# Editing a minibinder against ThiS

The target is the bacterial thiamine biosynthesis protein ThiS.

Target sequence: MARVVVAPALSRRLPGQGDDRELALDLPGDTVADVLGALFARHPPLRGYVLDEQGAPRRHIALFIDGDALQPKNELSRPVSPGAEIYVMQALSGG

Starting binder sequence: SEEDLEKMSEEELEKEIIRLLEETREKGKKYDPKDLEQLIKELKDFFAKRAKTKKNKIKLIMVIIEFIQ

Folding the sequences together gives this model.
């Protein structure tokens, strides 16, 4: 299980979420893609906020695994260790 | 540059990136000030709670710098 934390700038876009609160979930998956897929199953609007139409992270989205930036950012097949933390944040956005 | 960031202490890194973001806010006006304030807040939280090493802090800073350019 990995812990996924969605920073408040993103999580505030979801129905029923507080403006100041991050969203934190424990989700299954062997890769970043697997864990993100589980996240999107729980919160479908996040898929469009985080990924573009090609399935790559949007330019204004940053992903970190245990504080280590995912680079190249589109390497979603990267393995995730049990107990890892995936942090998803919006760097800047107009909307 | 990444090399310049590696020479700085962790405290200096946080101060420098916050300074750059505040400078961008005043100069650019092309970013919503509310979004920029939120980013500064989340950066501070990341430095306090999630980044385990100086290297990880530098990686976040490089991502942000690349985006604001």
């Amino acid at each position: 299980m990995a812990r996924v934390v969605v920073a408040p700038a993103l999580s505030r876009r979801l129905p029923g979420q507080g403006d100041d609160r991050e969203l934190a979930l424990d989700l299954p998956g062997d890769t970043v893609a697997d864990v993100l897929g589980a996240l999107f199953a729980r919160h479908p609007p996040l898929r469009g906020y985080v990924l573009d139409e090609q399935g790559a992270p949007r330019r204004h989205i940053a992903l970190f695994i245990d504080g280590d930036a995912l680079q190249p950012k589109n390497e979603l097949s990267r393995p995730v260790s049990p107990g890892a933390e995936i942090y998803v944040m919006q760097a800047l956005s107009g909307g | 540059s990444e090399e310049d960031l590696e020479k700085m202490s962790e405290e200096e890194l946080e101060k420098e990136i916050i300074r750059l973001l505040e400078e961008t806010r005043e100069k650019g006006k092309k970013y919503d000030p509310k979004d920029l304030e939120q980013l500064i807040k989340e950066l501070k939280d990341f430095f306090a709670k999630r980044a385990k090493t100086k290297k990880n802090k530098i990686k976040l800073i490089m991502v942000i710098i690349e985006f604001i350019q």

All structures and binding changes described here are computed, and none has been checked by measurement.

## p.Leu60Ile

Binder Leu60, in helix 4, becomes its beta-branched isomer. Its partners are unknown, since the starting design cannot be placed reliably on ThiS. The calculation disfavors the edit. The variant's placement is also uncertain, so no contacts explain the result, and the starting design remains the parent.

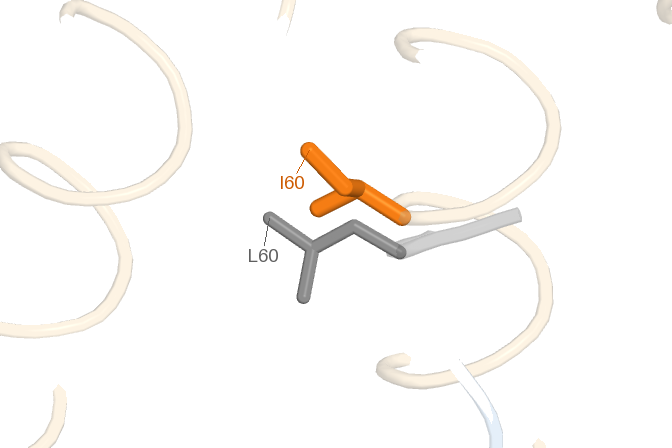
The p.Leu60Ile site on superimposed binders, with the old side chain gray and the new one orange; target residues, blue in other close-ups, are too distant to draw. Dashes in these pictures mark polar contacts in a single prediction; the text goes by what most predictions agree on, which may be fewer bonds.

## p.Leu36Val

This edit shortens binder Leu36 in helix 3, which likewise has no assignable partners. Predicted binding is improved, and the variant becomes the parent. The binder now adopts a well-defined pose, with Val36 against target Leu92. The smaller hydrophobic side chain may help the helix settle there, though there is no reliable earlier pose for comparison.

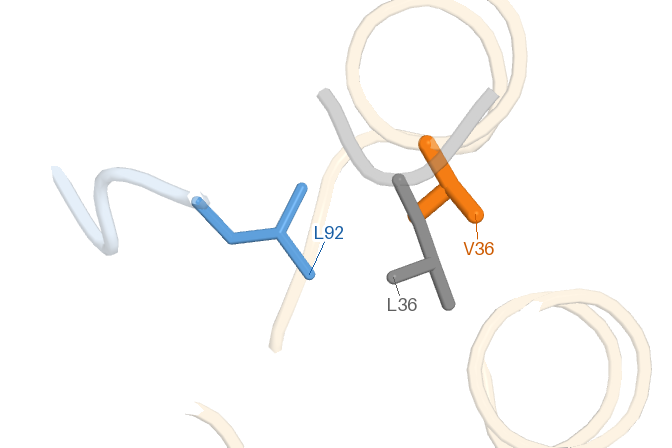
The p.Leu36Val edit beside target Leu92.

## p.Lys59His

Binder Lys59, in helix 4, only grazes target Ala69. With histidine in its place, the predicted effect is negative, and lysine stays. The ring lies against target Phe64, Ala69 and Gln71 and hydrogen-bonds to Gln71, while binder Phe46 loses touch with target Gly67. The local gains may come at the expense of the fit nearby.

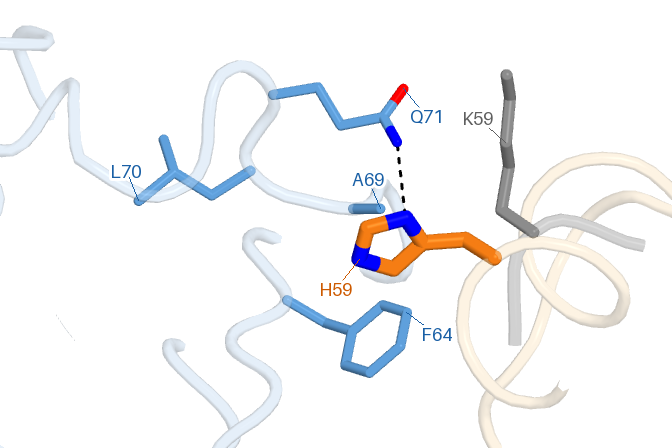
The p.Lys59His edit with target Phe64, Ala69, Leu70 and Gln71.

## p.Arg50Tyr

Tyrosine replaces binder Arg50, a helix 3 residue that forms salt bridges with target Glu22 and Glu85 and rests on Tyr87. Predicted binding is reduced, so the parent stands. The tyrosine hydrogen-bonds to target Glu85 and meets Asp66 and Gly67, while binder Asn56 loses its hold on that glycine. Despite extra packing elsewhere, a neutral ring is probably a poor substitute for a positive charge between the glutamates.

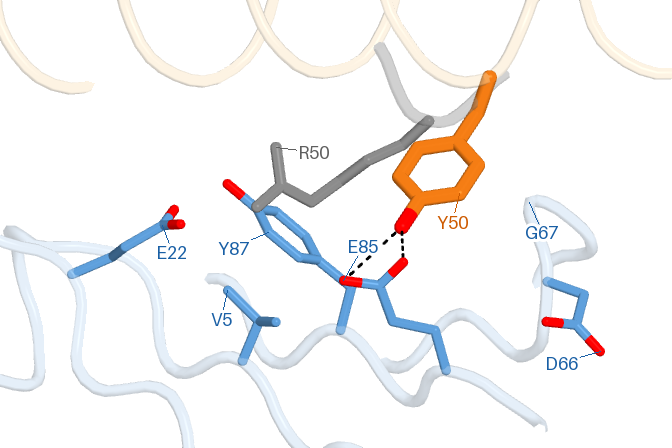
The p.Arg50Tyr edit among target Glu22, Asp66, Gly67, Glu85 and Tyr87.

## p.Leu39Ser/p.Val63Tyr/p.Ile68Ala

Binder Leu39, in helix 3, sits against target Leu92 and becomes serine. In helix 4, Val63 and Ile68, which lightly contact target Ala62 and Leu92 respectively, become tyrosine and alanine. The combination is strongly disfavored by the calculation and is dropped. No dependable pose remains. Lost hydrophobic surface near target Leu92 and crowding by the tyrosine are both plausible causes, but they cannot be separated.

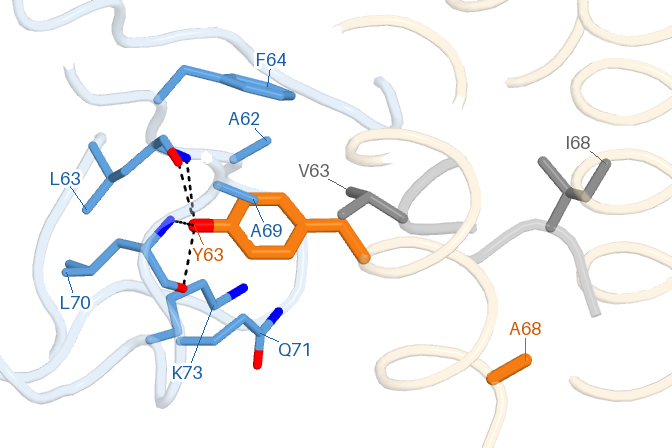
The p.Val63Tyr/p.Ile68Ala edits, with target residues including Ala62, Phe64 and Gln71.

## p.Phe67Leu

In helix 4, binder Phe67 lies on target His60 and Ala91. Changing it to leucine leaves predicted binding essentially unchanged. Leucine keeps those partners and adds target Arg59, and binder Ile68 settles against target Leu92. An aliphatic side chain seems to serve about as well as the ring, but the parent keeps phenylalanine.

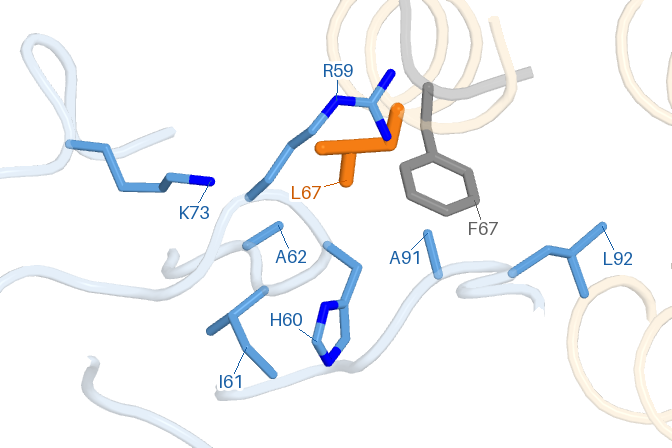
The p.Phe67Leu edit near target Arg59, His60, Ala91 and Leu92.

## p.Gln38Trp

Binder Gln38, in helix 3, contacts target Ala9 and is exchanged for tryptophan. The predicted effect is negative, and the edit is discarded. The indole spreads across target Pro8, Arg12 and Asp20, but binder Arg50 loses its salt bridge to target Glu22, and binder Leu60 leaves target Phe64. Accommodating the large ring may shift the binder away from more useful interactions.

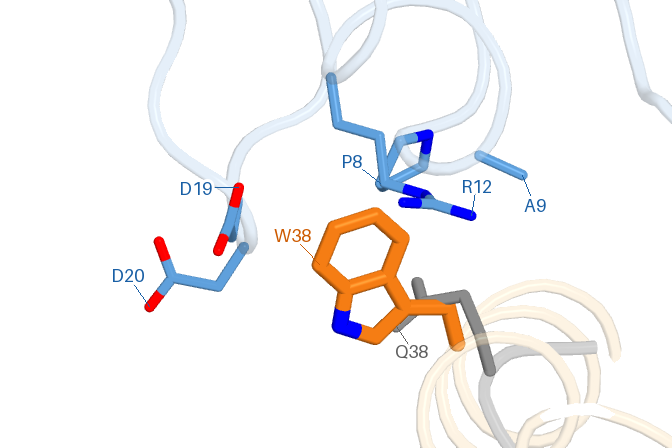
The p.Gln38Trp edit with target Pro8, Ala9, Arg12, Asp19 and Asp20.

## p.Asp35Tyr/p.Glu42Tyr/p.Asn56Arg

Two acids in binder helix 3 become tyrosines: Asp35, which pairs with target Arg12, and Glu42, which contacts target Pro8 and hydrogen-bonds to the Ala9 backbone. Helix 4's Asn56, bonded to the backbone of target Gly67, becomes arginine. Predicted binding is sharply reduced, and none of the edits is kept. The binder can no longer be placed with confidence, perhaps because several polar anchors disappear together.

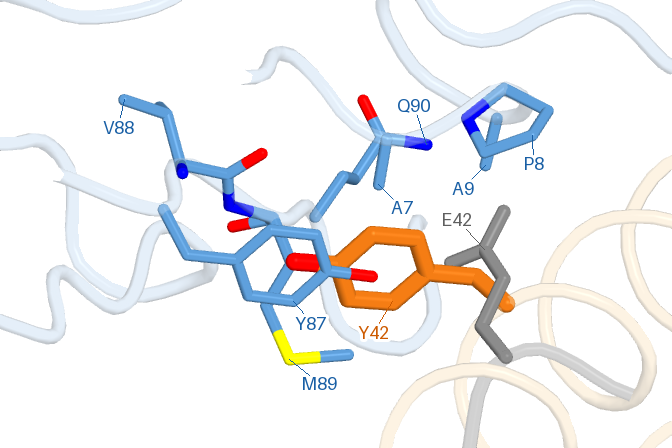
The p.Glu42Tyr edit overlaid on the parent's pose, near target Ala7, Pro8, Ala9 and Met89.

## p.Phe46Ala

From helix 3, binder Phe46 covers target Phe64, Gly67 and Tyr87. Cutting it back to alanine is disfavored by the calculation, so the ring stays. The remaining methyl group only brushes target Tyr87 and Met89. This largely hydrophobic patch probably needs a side chain big enough to fill the space above it.

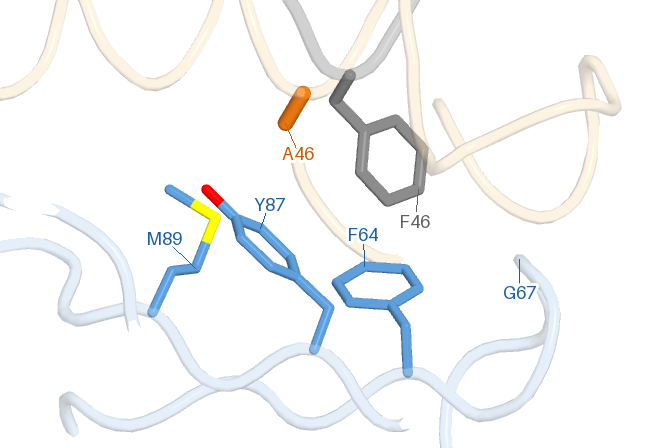
The p.Phe46Ala edit facing target Phe64, Gly67, Tyr87 and Met89.

## p.Thr24Leu

Binder Thr24, in helix 2, has no persistent contact with ThiS. Leucine here has a positive predicted effect and is carried forward. It just reaches target Leu92, and other changes appear at a distance: binder Leu39 and Leu43 now meet target Met89, and binder Glu42 packs against target Ala9, although binder Phe67 leaves target His60. The benefit may be indirect, through better seating of helix 3.

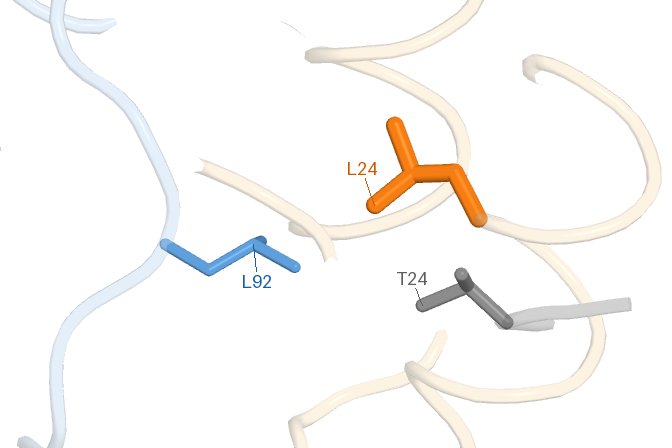
The p.Thr24Leu edit on superimposed binders, beside target Leu92.

## p.Arg50Val

Binder Arg50, still bridging target Glu22 and Glu85 and lying along Glu85 and Tyr87, now becomes valine. The predicted effect is strongly negative, and arginine is retained. The variant has no reliable pose. Valine offers neither charge nor reach, and together with the tyrosine result this suggests that the salt bridges help hold the binder in position.

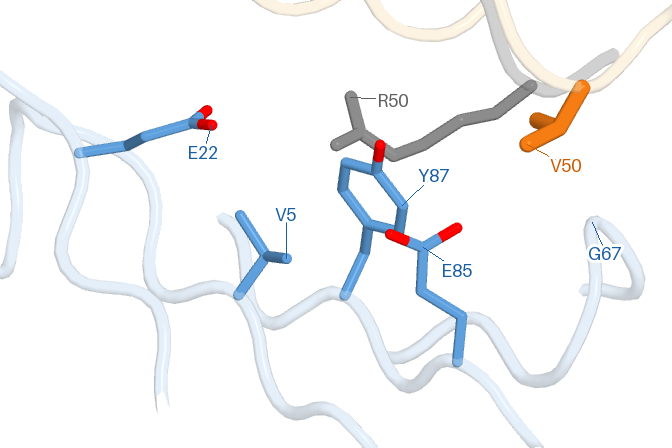
The p.Arg50Val edit with target Val5, Glu22, Gly67, Glu85 and Tyr87.

## p.Glu42Asp/p.Asn56Gln

Binder Glu42, which contacts target Ala7, Pro8 and Ala9 and bonds to the Ala9 backbone, loses a methylene. Binder Asn56, bonded to the backbone of target Gly67, gains one. The calculation favors the pair, making this variant the parent.

Asp42 keeps the backbone bond, despite lying near the like charge of target Asp20. Gln56 bonds to the backbone of target Asp66 and lies against Gly67 and Asp68. Binder Gln38 also gains target Pro8, Arg12 and a hydrogen bond to Asp20, while binder Lys55 loses its salt bridge to target Asp68. The same polar groups may fit better at these lengths, but neither edit can be credited alone.

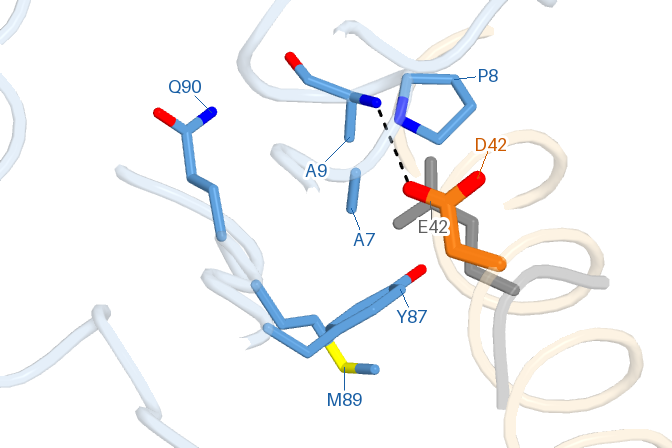
The p.Glu42Asp edit near target Ala7, Pro8, Ala9 and Met89.

## p.Tyr31Leu/p.Gln38Ile/p.Lys59Ile

Three binder residues become aliphatic. Tyr31, in helix 2, rests on target Leu92 and Gly94; Gln38 contacts target Pro8, Ala9 and Arg12 and bonds to Asp20; Lys59 skims target Ala69 and Gln71. Predicted binding is greatly reduced, leaving the parent in place.

Leu31 hardly reaches target Leu92, Ile38 keeps the packing without the hydrogen bond, and Ile59 meets target Asp68 and Ala69. Losing the aromatic ring or the amide could matter, though their shares are unresolved.

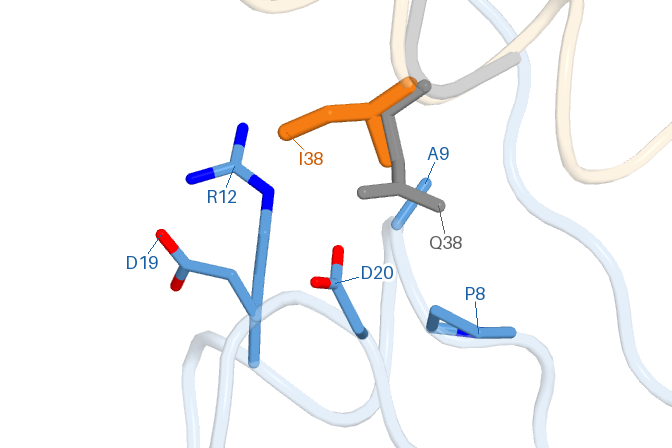
The p.Gln38Ile edit among target Pro8, Ala9, Arg12, Asp19 and Asp20.

## p.Lys59His

Histidine again replaces binder Lys59, which in this parent lightly touches target Ala69 and Gln71. The predicted effect is about neutral, and the edit is not adopted. His59 lies on target Asp68 and Ala69 and bonds to the Ala69 backbone. Binder Lys55 and Gln56 gain polar interactions with target Asp68, perhaps offset by binder Leu60 leaving target Phe64. The contrast with the earlier histidine variant suggests that this position depends on its surroundings.

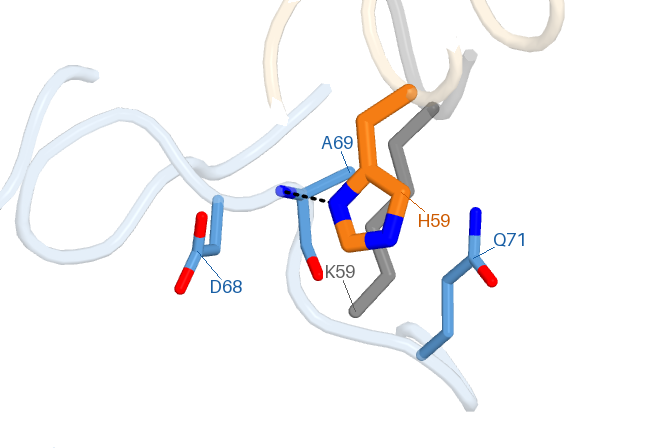
The p.Lys59His edit beside target Asp68, Ala69 and Gln71.

## p.Val63Lys

Binder Val63 now sits against target Phe64. A lysine at this helix 4 position is heavily disfavored by the calculation, and valine remains. Lys63 contacts target Ala62 and Phe64, while binder Leu60 loses that ring. The likely cost is burying a charged amine on a nonpolar strand surface without a compensating acid.

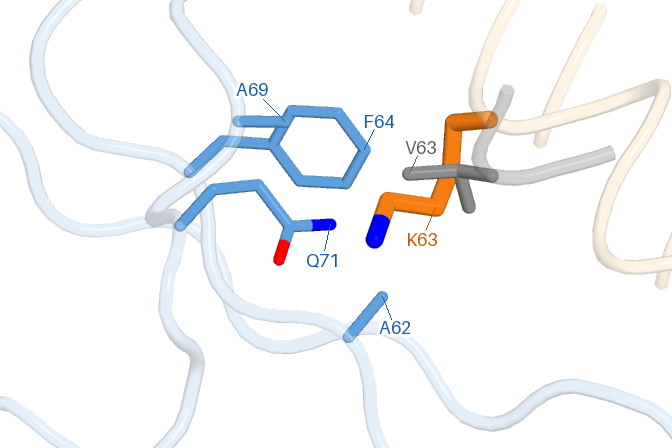
The p.Val63Lys edit with target Ala62, Phe64, Ala69 and Gln71.

## p.Leu60Ala

A turn earlier in helix 4, binder Leu60 also leans on target Phe64. Predicted binding is reduced when it becomes alanine, so leucine is kept. Ala60 scarcely reaches the ring, and binder Asp42, Phe46 and Arg50 each lose some packing. Leucine's bulk probably both covers target Phe64 and helps position the neighboring helix.

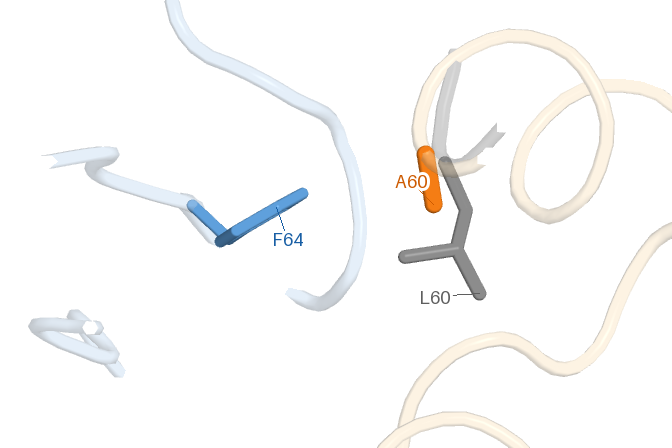
The p.Leu60Ala edit opposite target Phe64.

## p.Leu39Asp/p.Lys55Arg/p.Lys59His

Binder Leu39, lying against target Met89, Ala91 and Leu92, becomes aspartate. In helix 4, Lys55, with no stable target partner, becomes arginine, and Lys59, grazing target Ala69 and Gln71, becomes histidine. Predicted binding is improved, and all three edits enter the parent.

Asp39 touches target Ala91 and hydrogen-bonds to the Leu92 backbone. Arg55 only brushes target Asp68, while His59 again packs on target Asp68 and Ala69 and bonds to the latter's backbone. Binder Leu24 and Lys27 take over from Tyr31 and Val36 against target Leu92. The new backbone bonds may repay the lost hydrophobic contact. Since histidine alone is about neutral in the same parent, the gain appears to need at least one of the other edits.

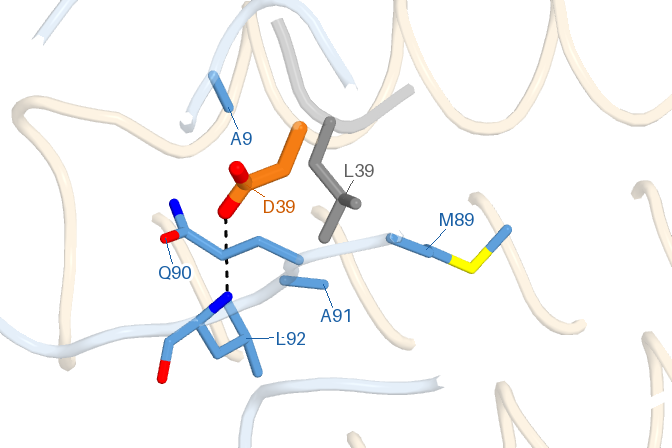
The p.Leu39Asp edit with target Ala9, Met89, Gln90, Ala91 and Leu92.

## p.Asp32Thr

Binder Asp32, in the loop before helix 3, contacts target Leu92 and Gly94 and bonds to the backbones of Ser93 and Gly94. With threonine, predicted binding is about the same, and aspartate stays. Thr32 preserves the packing without those hydrogen bonds, suggesting that they contribute little overall.

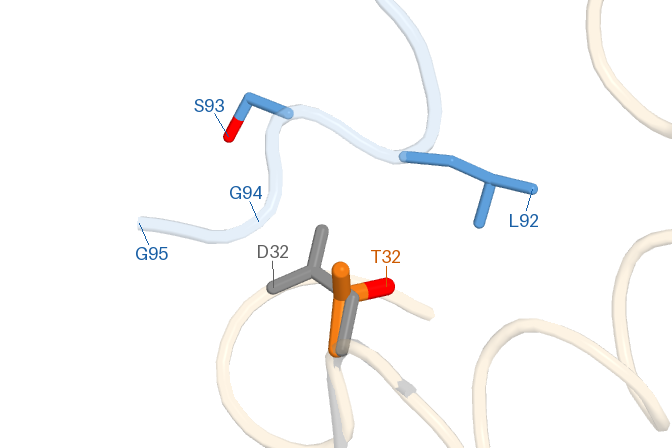
The p.Asp32Thr edit alongside target Leu92, Ser93, Gly94 and Gly95.

## What the predictions favor against ThiS

The best design carries p.Thr24Leu/p.Leu36Val/p.Leu39Asp/p.Glu42Asp/p.Lys55Arg/p.Asn56Gln/p.Lys59His. Its predicted binding is greatly improved over the start, and its interface is modelled with confidence.

Final binder sequence: SEEDLEKMSEEELEKEIIRLLEELREKGKKYDPKDVEQDIKDLKDFFAKRAKTKRQKIHLIMVIIEFIQ

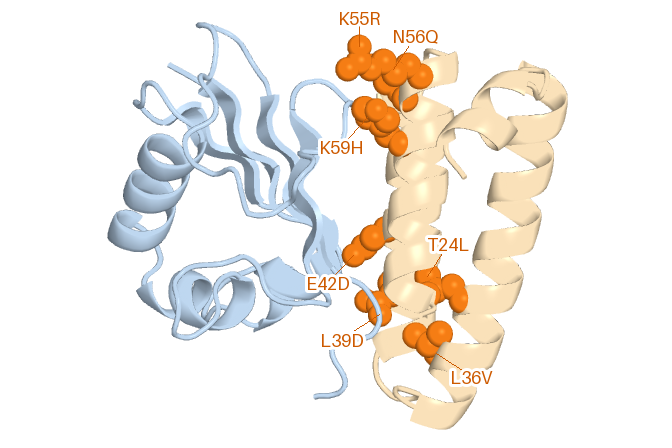
The whole final complex, with the target pale blue, the binder pale orange and side chains that differ from the start as orange spheres.

The predictions favor a hydrophobic center, supplied by binder helices 3 and 4, over target Ala62, Phe64, Tyr87 and Met89. On the binder, that means a large ring at 46 beside Leu43, a compact nonpolar residue at 63, and phenylalanine or leucine at 67. Leucine at 60 and valine at 36 are also preferred, although neither keeps a steady target contact in the final model. Leucine is favored at binder position 24, next to target Leu92.

Around this center, the calculation favors binder Arg50 between target Glu22 and Glu85, and the final model also pairs binder Asp35 and Lys41 with target Arg12 and Asp20, respectively. Binder Asp39, Asp42, Gln56 and His59 hydrogen-bond to the backbone of target loops, though their predicted benefit appears only in combinations.

The changes to avoid, by these predictions, are removing the binder's arginine at 50, placing lysine at 63, trimming 46 or 60 to alanine, and putting tryptophan at 38. New contacts at an edited position do not ensure better predicted binding, especially when established ones loosen elsewhere.